# Editing a minibinder against a peptidase C39-like protein

The target is a peptidase C39-like domain-containing protein from Actinomycetes.

Target sequence: MSIQWQDNGYTFYGKESLPLTARMQDPGSMECWAFCLGAVAGLPWSTVATHTALGDLTHGQNTANTNLLVERLNQLPGGPTLRLPARWYSPDWDGNKLRQMFPAAVAIDHHFVVALAIGKALGQPDAVRYWDPADAQIHTVTVDRFRQDFNPEFSVTRV

Starting minibinder: MSGEDRRRKRRYLRQLRRLRREFDRLAREAEEAGMDPDLLGHFKTLMKMFEHPVYDGTPDEAERTLRRLREILRALREKIEEARRRR

Backbone model:
């Protein structure tokens, strides 16, 4: 499940891709949280949206609202077990820790993405690979750029 | 880099700048129309993933990027019209 690979001078720890056919969300939709939680939980986004009854929560949701989403999803009979929102990244995490942390639904400014892997390279800032439901594409940027552009706050992972 | 590659890169960068200027115009229109600030923030976040595009990708990647930006702008225009209708 978790793997390690080399790319562009980085060693990446985590997942190379999502294992499901992720649907690209409509850009005007505020349902990115459902796409990302679904990808992590192994559920269709519509199931996530229906069973949380919280509607469109893509905008600036705090940890308390996301706790409610996770609690409701964890109540699904036969469904996934998701961890409550937690730190999405630490520069001190080693490869063993990093392999356990992905995929992760990460709350960013007014949006959600799925972090797939962290890349490490001697003498270089860490990189993050993430999937964005807005274009259904995988992106790689430095963690510093990711923080600067998106202000990531927390993540949700699966047990 | 070949002369053909330099011309393609210049065309791509010109189109990116044009689409970014259009976005800036539409964002102001959205504010004036009273669009939900969280929805506008969502569009601003989407545009940030393309703010510093790497052109080292293939021509297909460049075309996909431009197509996606046009889709984002189209969706923004639609939401602006919706906000105007509610006023």
């Amino acid at each position: 499940m978790s793997i390690q690979w080399q790319d562009n001078g980085y060693t990446f720890y985590g997942k190379e891709s999502l294992p499901l056919t992720a649907r690209m969300q409509d850009p005007g939709s505020m349902e990115c949280w459902a796409f990302c939680l679904g990808a992590v939980a192994g559920l269709p986004w519509s199931t996530v949206a229906t069973h949380t009854a919280l509607g469109d929560l893509t905008h600036g949701q705090n940890t308390a609202n996301t706790n409610l989403l996770v609690e409701r999803l964890n109540q699904l009979p036969g469904g996934p077990t998701l961890r409550l929102p937690a730190r999405w990244y630490s520069p001190d995490w080693d490869g063993n820790k990093l392999r356990q942390m992905f995929p992760a639904a990460v709350a960013i400014d007014h949006h959600f993405v799925v972090a797939l892997a962290i890349g490490k390279a001697l003498g270089q800032p860490d990189a993050v690979r993430y999937w964005d439901p807005a274009d259904a594409q995988i992106h790689t940027v430095t963690v510093d750029r990711f923080r600067q552009d998106f202000n990531p706050e927390f993540s949700v992972t699966r047990v | 880099m070949s002369g053909e590659d330099r011309r393609r890169k210049r065309r791509y960068l010109r189109q990116l700048r044009r689409l970014r200027r259009e976005f800036d115009r539409l964002a102001r229109e959205a504010e004036e129309a009273g669009m939900d600030p969280d929805l506008l923030g969502h569009f601003k976040t989407l545009m940030k993933m393309f703010e510093h595009p790497v052109y080292d990708g293939t021509p297909d990647e460049a075309e996909r990027t431009l197509r996606r930006l046009r889709e984002i702008l189209r969706a923004l225009r639609e939401k602006i019209e919706e906000a105007r209708r509610r006023r």

All structures and binding effects described here were predicted by computation, and none were measured.

## His52Trp

The His52Trp mutant was a far better predicted binder than the starting design. In binder helix 2, His52 had rested against target Arg145. Tryptophan kept that contact and added a hydrogen bond to target Asp149, so its larger ring, with an NH donor, probably suited this charged patch. Nearby, binder Met49 left target Asp132 for Ile108, Tyr130 and Phe150, while binder Thr45 lost some packing. This mutant became the working design.

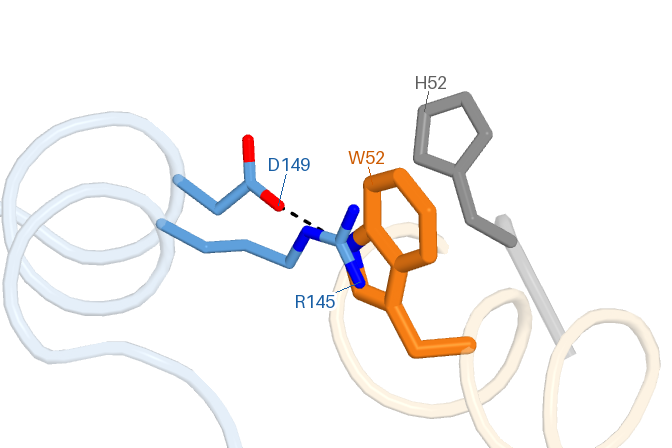
His52Trp beside target Arg145 and Asp149, with the old side chain gray, the new one orange and target residues blue. Throughout, dashed lines are the polar contacts of just the one model drawn; a bond that most other predictions lack is treated as absent in the text.

## Leu39Lys and Arg68Pro

Together, Leu39Lys and Arg68Pro made a much poorer predicted binder, with no reliable placement on the target. Binder Leu39 had touched target Met30, and Arg68, in helix 3, had lain against target Asp135. Lysine put a charge at a hydrophobic contact, and proline tends to disrupt helices. Either could have been responsible.

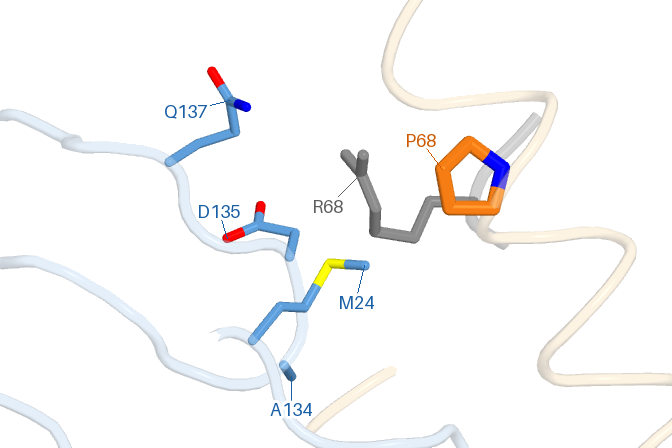
Arg68Pro, laid onto the earlier pose, near target Met24, Ala134, Asp135 and Gln137.

## Met49Phe

Met49Phe also gave a far poorer predicted binder. Binder Met49 had fitted against target Ile108, Tyr130 and Phe150, but with phenylalanine the complex could not be modelled with confidence. A rigid ring may have been too bulky for a space that flexible methionine could adapt to.

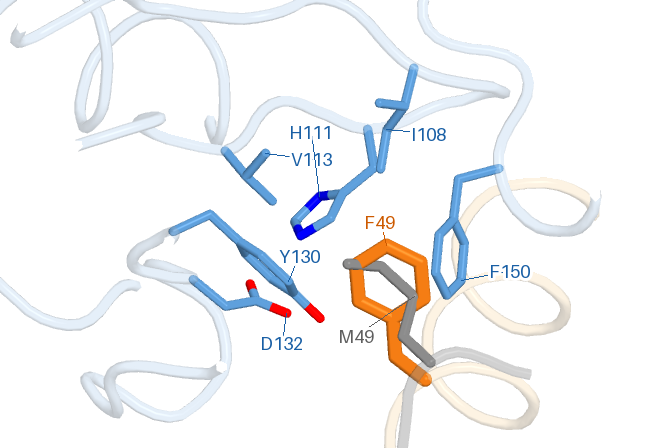
Met49Phe among target Ile108, His111, Tyr130 and Phe150.

## Asp38Glu and Lys79Asp

The mutant carrying Asp38Glu and Lys79Asp was a much poorer predicted binder and had no dependable binding position. Binder Asp38 had hydrogen-bonded to target His59 and touched His110, while Lys79, in helix 3, had only grazed target Gly28. Lengthening the first side chain or reversing the charge of the second might have unsettled the interface.

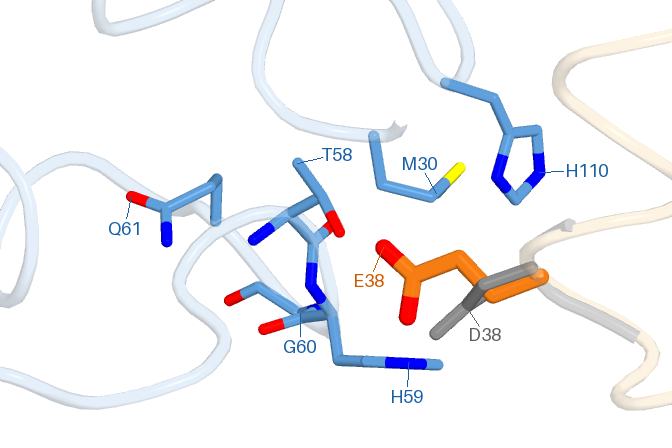
Asp38Glu, overlaid on the earlier pose, near target Met30, His59 and His110.

## Asp38Ala

Asp38Ala left a predicted binder about as good as the working design. Alanine still touched target His59 but gave up the hydrogen bond and the contact with His110, which suggested that both were dispensable. The edit was not kept.

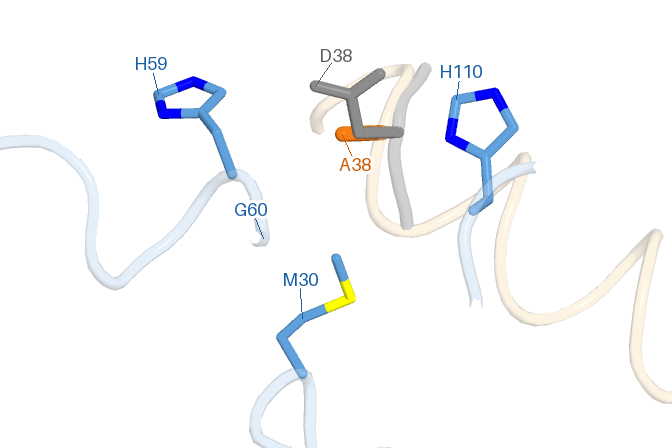
Asp38Ala with target Met30, His59, Gly60 and His110.

## His42Glu and Phe43Met

With His42Glu and Phe43Met, the design became a far poorer predicted binder whose placement was uncertain. Binder His42 had hydrogen-bonded to the backbone of target Ser29 and His110 while nestling against Met30 and His111. Its neighbor Phe43 had touched target Gly28. Glutamate lacks histidine's ring and donor NH, a plausible cause, although Phe43Met could have contributed.

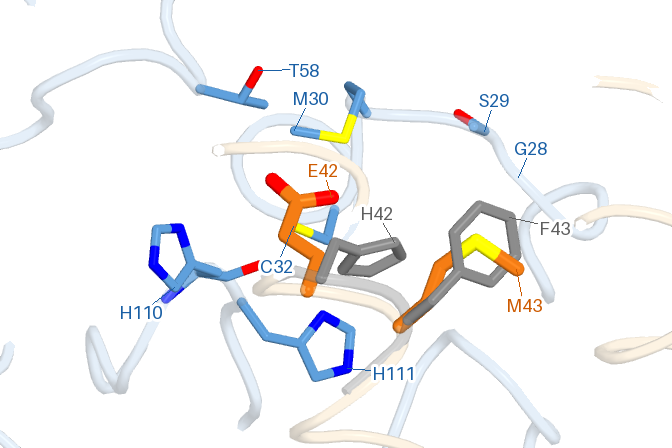
His42Glu and Phe43Met, laid onto the earlier pose, near target Gly28, Ser29, Met30, His110 and His111.

## Leu46Ser and Phe50Asn

Combining Leu46Ser with Phe50Asn produced a much poorer predicted binder, and no convincing complex emerged. A turn apart on binder helix 2, Leu46 had covered target His111 and Ala134, and Phe50 had covered Ala134 and Asp135. The smaller polar replacements probably stripped away a hydrophobic face, though their separate effects were unknown.

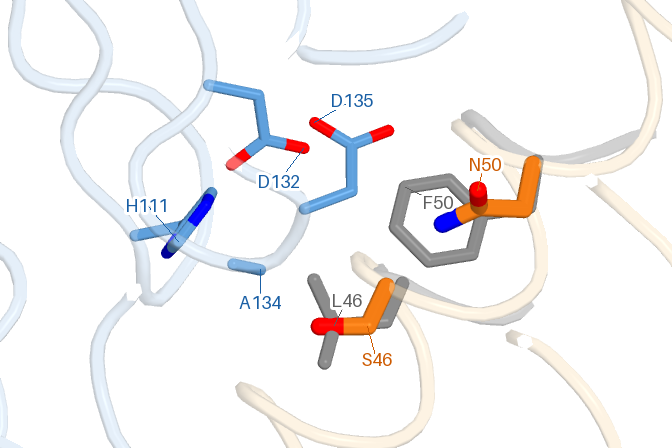
Leu46Ser and Phe50Asn facing target His111, Asp132, Ala134 and Asp135.

## Leu39Val and Met49Thr

Leu39Val with Met49Thr yielded a far better predicted binder. Binder Val39 preserved the contact with target Met30, and Thr49 kept Phe150 but no longer reached Ile108 or Tyr130. In helix 3, binder Glu71 and Ile72 came against target Pro27, and Lys79 formed a hydrogen bond to the Gly28 backbone. Meanwhile, binder His42 lost its bond to target Ser29, and Phe43 left Gly28.

The shorter side chains may have let helix 3 settle closer to the target, but neither edit could be credited alone. Both joined Trp52 in the working design.

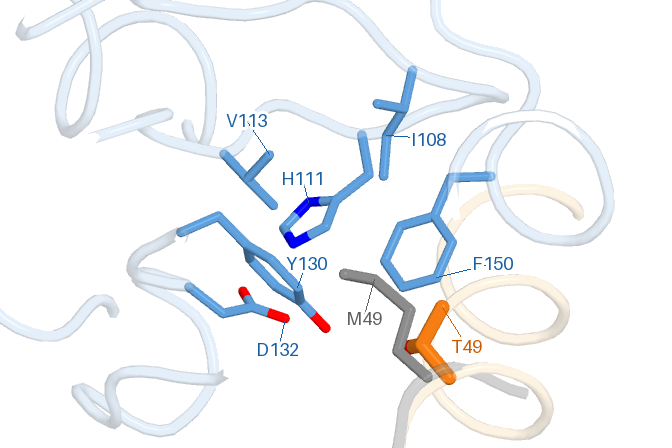
Met49Thr near target Ile108, His111, Tyr130 and Phe150.

## His42Gln

On its own, His42Gln made a much poorer predicted binder than the new working design. Binder Gln42 still touched target Met30, but it lost His111 and hydrogen-bonded to the backbone of Gly28 instead of His110. The binder's Glu71 contact with target Pro27 and Lys79 bond to Gly28 also disappeared, despite added packing by Phe43 and Phe50. Hydrogen bonding alone seemed insufficient here, and the flat histidine ring probably set the geometry.

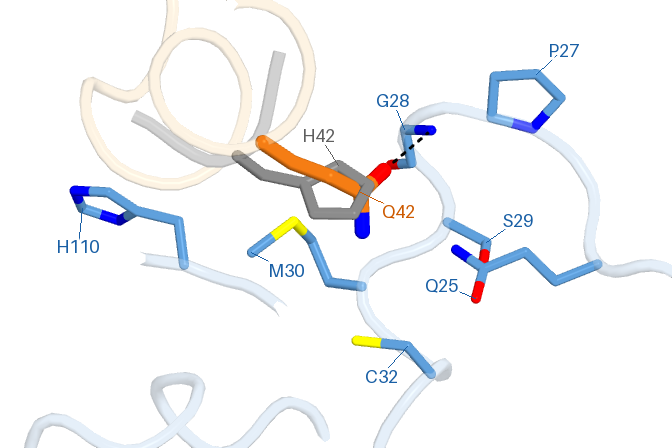
His42Gln with target Pro27, Gly28, Met30 and His110.

## His42Gly

The His42Gly mutant was a far poorer predicted binder, with no trustworthy docked arrangement. Glycine removed the binder side chain that had bridged target Met30, His110 and His111, and it may also have loosened helix 2.

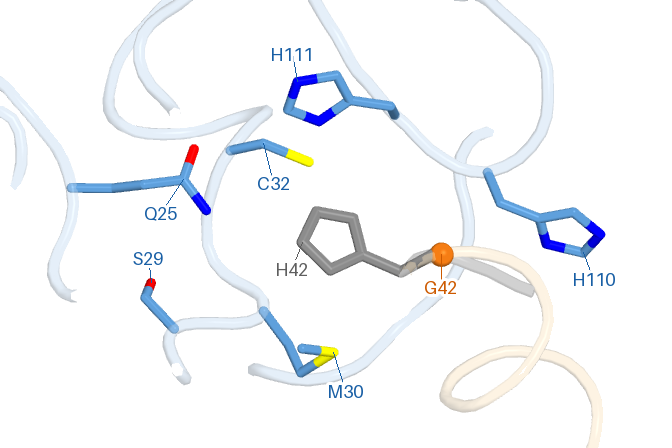
His42Gly, overlaid on the earlier pose, near target Met30, His110 and His111.

## Asp38Ala and His42Gln

Pairing Asp38Ala with His42Gln gave a much poorer predicted binder that could not be placed reliably. Binder Asp38 had only brushed target His110 in the working design, and alanine had been tolerated earlier. Loss of the binder's His42, already costly alone, was the likelier cause.

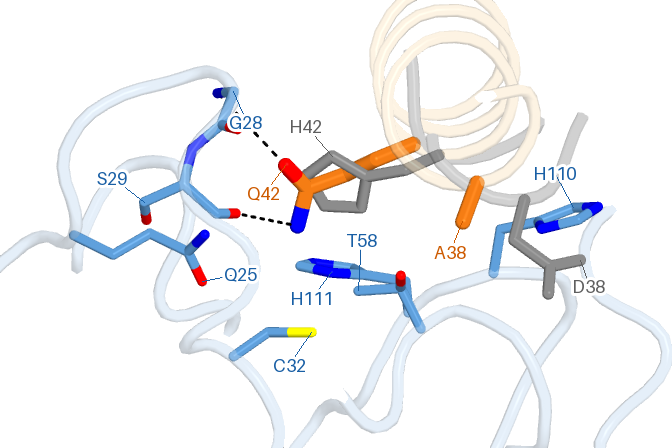
Asp38Ala and His42Gln near target Gly28, Ser29, His110 and His111.

## His42Gln and Tyr55Glu

His42Gln plus Tyr55Glu was likewise a far poorer predicted binder. Binder position 55, in helix 2, made no lasting target contact with either side chain. Gln42 again bonded to target Gly28 instead of His110, and binder Arg68 and Glu71 both left target Pro27. The pattern largely repeated that of His42Gln alone.

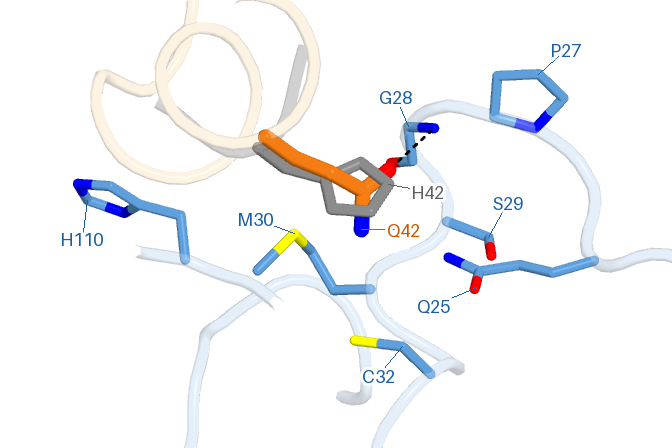
His42Gln beside target Pro27, Gly28, Met30 and His110.

## His42Gln and Thr65Val

A much poorer predicted binder resulted from His42Gln with Thr65Val. Neither threonine nor valine at binder position 65, in helix 3, engaged the target consistently. Gln42 once more lost target His110 and His111, and the helix 3 edit did not make up for it.

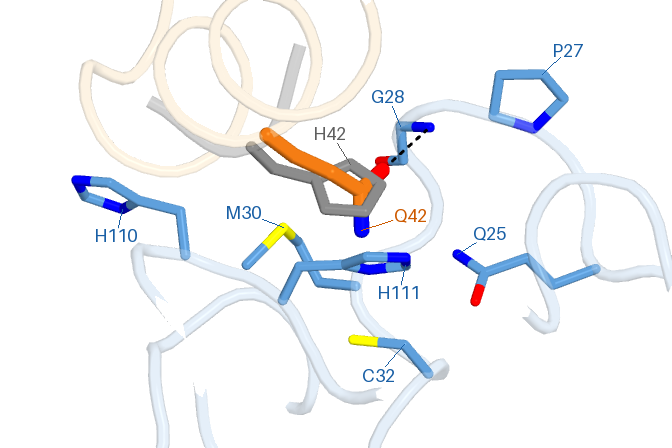
His42Gln among target Gly28, Met30, His110 and His111.

## Phe43Asn

Phe43Asn was a poorer predicted binder, although the drop was less severe than with the His42 edits. Binder Phe43 had leaned on target Met30, whereas asparagine found no stable partner. No other contact changes were seen, so the cost probably came from losing a hydrophobic ring beside the methionine.

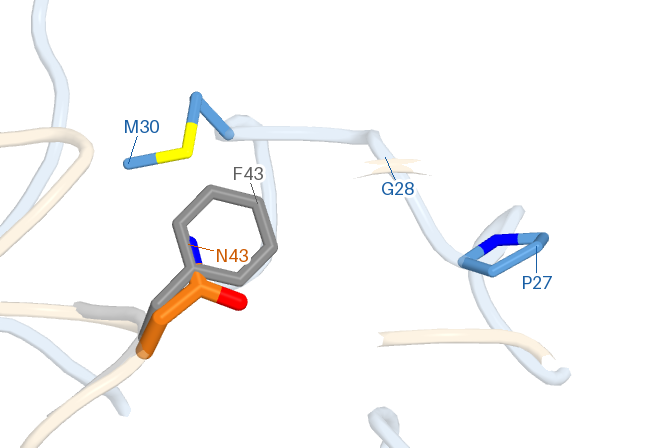
Phe43Asn near target Pro27, Gly28 and Met30.

## His42Ala and Arg87Gln

The His42Ala and Arg87Gln mutant proved a far poorer predicted binder, without a well-defined position on the target. Arg87, at the binder's C-terminus, had made no persistent contact, which pointed to His42Ala. Since alanine favors helices, the missing histidine contacts explained the losses at position 42 better than a weakened helix did.

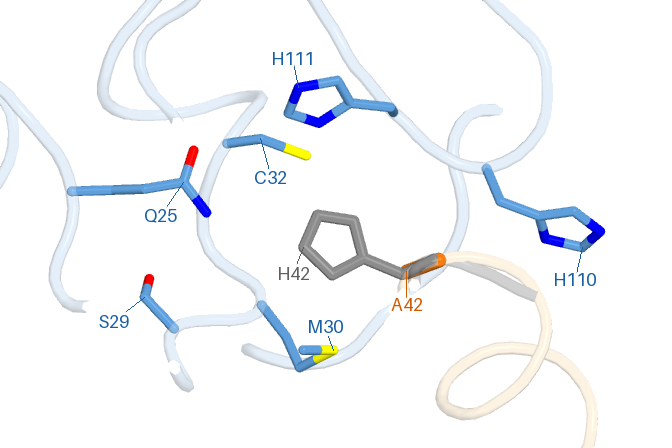
His42Ala, laid onto the earlier pose, near target Met30, His110 and His111.

## Glu61Thr and Lys79His

Glu61Thr and Lys79His, both in helix 3, made a much poorer predicted binder. Binder position 61 had no regular target contact before or after. His79 kept the hydrogen bond to the target Gly28 backbone but lost lysine's packing there. Binder Thr49, Phe50 and Ile72 lost contacts with target Phe150, Ala134 and Pro27, respectively, while binder Thr45 and Lys48 gained others. This suggested a shift across the interface, though it could not be assigned to one edit.

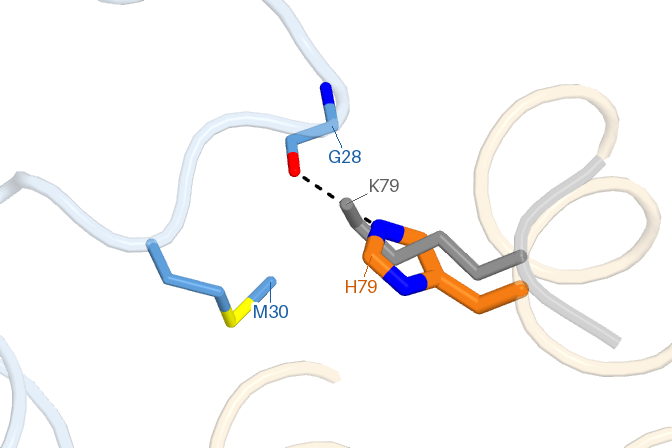
Lys79His beside target Gly28 and Met30.

## Phe50Tyr

Phe50Tyr turned the design into a far poorer predicted binder with no credible bound model. Binder Phe50 had sat against target Ala134 and Asp135. Tyrosine adds only a hydroxyl, which may have been crowded or buried without a suitable partner.

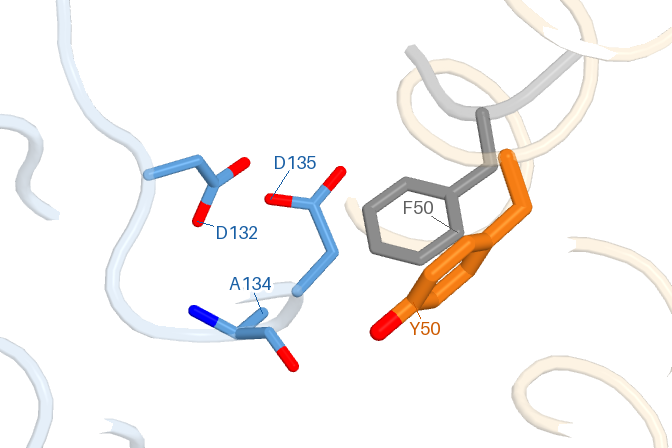
Phe50Tyr facing target Asp132, Ala134 and Asp135.

## Ile72Leu

The Ile72Leu mutant was a much poorer predicted binder. Binder Ile72 had packed against target Pro27, but leucine only skimmed Pro27 and Gly28. Binder Lys79 lost its hold on target Gly28 and Thr49 left Phe150, and gains by binder His42, Phe43 and Thr45 did not compensate. The two side chains are isomers, so the position of the branch probably determined how helix 3 sat on the target.

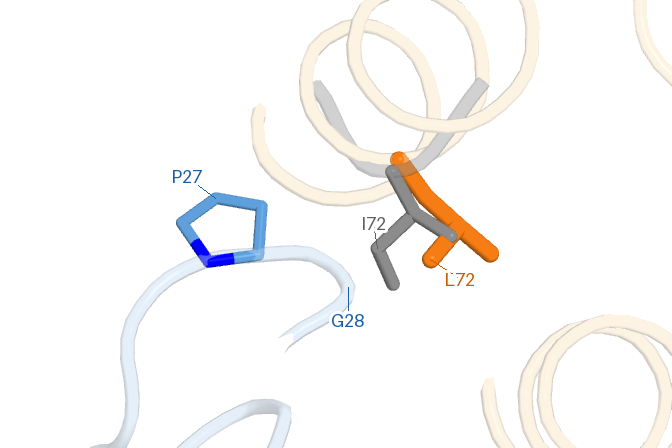
Ile72Leu next to target Pro27 and Gly28.

## The final design

The best design overall carried Leu39Val, Met49Thr and His52Trp. It was a far better predicted binder than the start, and its interface was modelled with confidence.

Final sequence: MSGEDRRRKRRYLRQLRRLRREFDRLAREAEEAGMDPDVLGHFKTLMKTFEWPVYDGTPDEAERTLRRLREILRALREKIEEARRRR

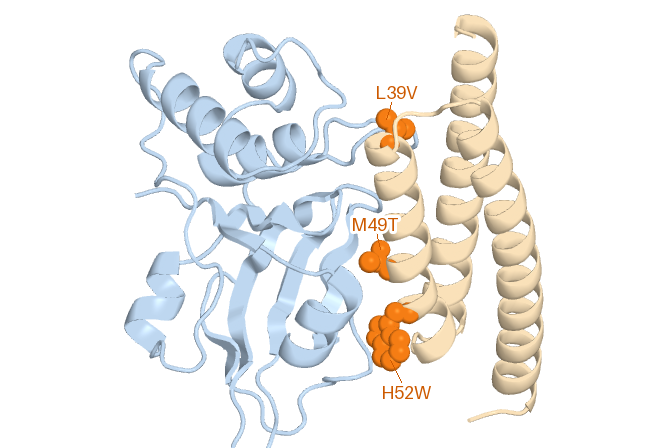
The final complex, with the target pale blue, the binder pale orange and the side chains that differ from the start as orange spheres.

## What the predictions favor for this target

On binder helix 2, the predictions favored histidine at 42, lying against target Met30 and His111 and bonding to the His110 backbone. They also favored hydrophobic cover for target Met30 from binder Val39 and Phe43, and for the surface around target Ala134 from Leu46 and Phe50. Small threonine suited binder position 49 beside target Phe150, at least alongside Val39. Position 52 preferred tryptophan, which finally rested on target Val141 and Arg145. Binder Thr45 and Lys48, never edited, bonded to the backbone of target Asp109 and Asp149.

Helix 3 held the target loop around Pro27 through binder Arg68, Glu71, Ile72, Ala75 and Lys79, with the clearest evidence for isoleucine at 72. Binder Asp38 appeared dispensable.

The predictions argued against replacing binder His42, and against asparagine at 43, phenylalanine at 49, tyrosine at 50 and leucine at 72. Lysine at 39, serine at 46, proline at 68 and replacements for Lys79 also looked risky, but were tried only alongside other edits.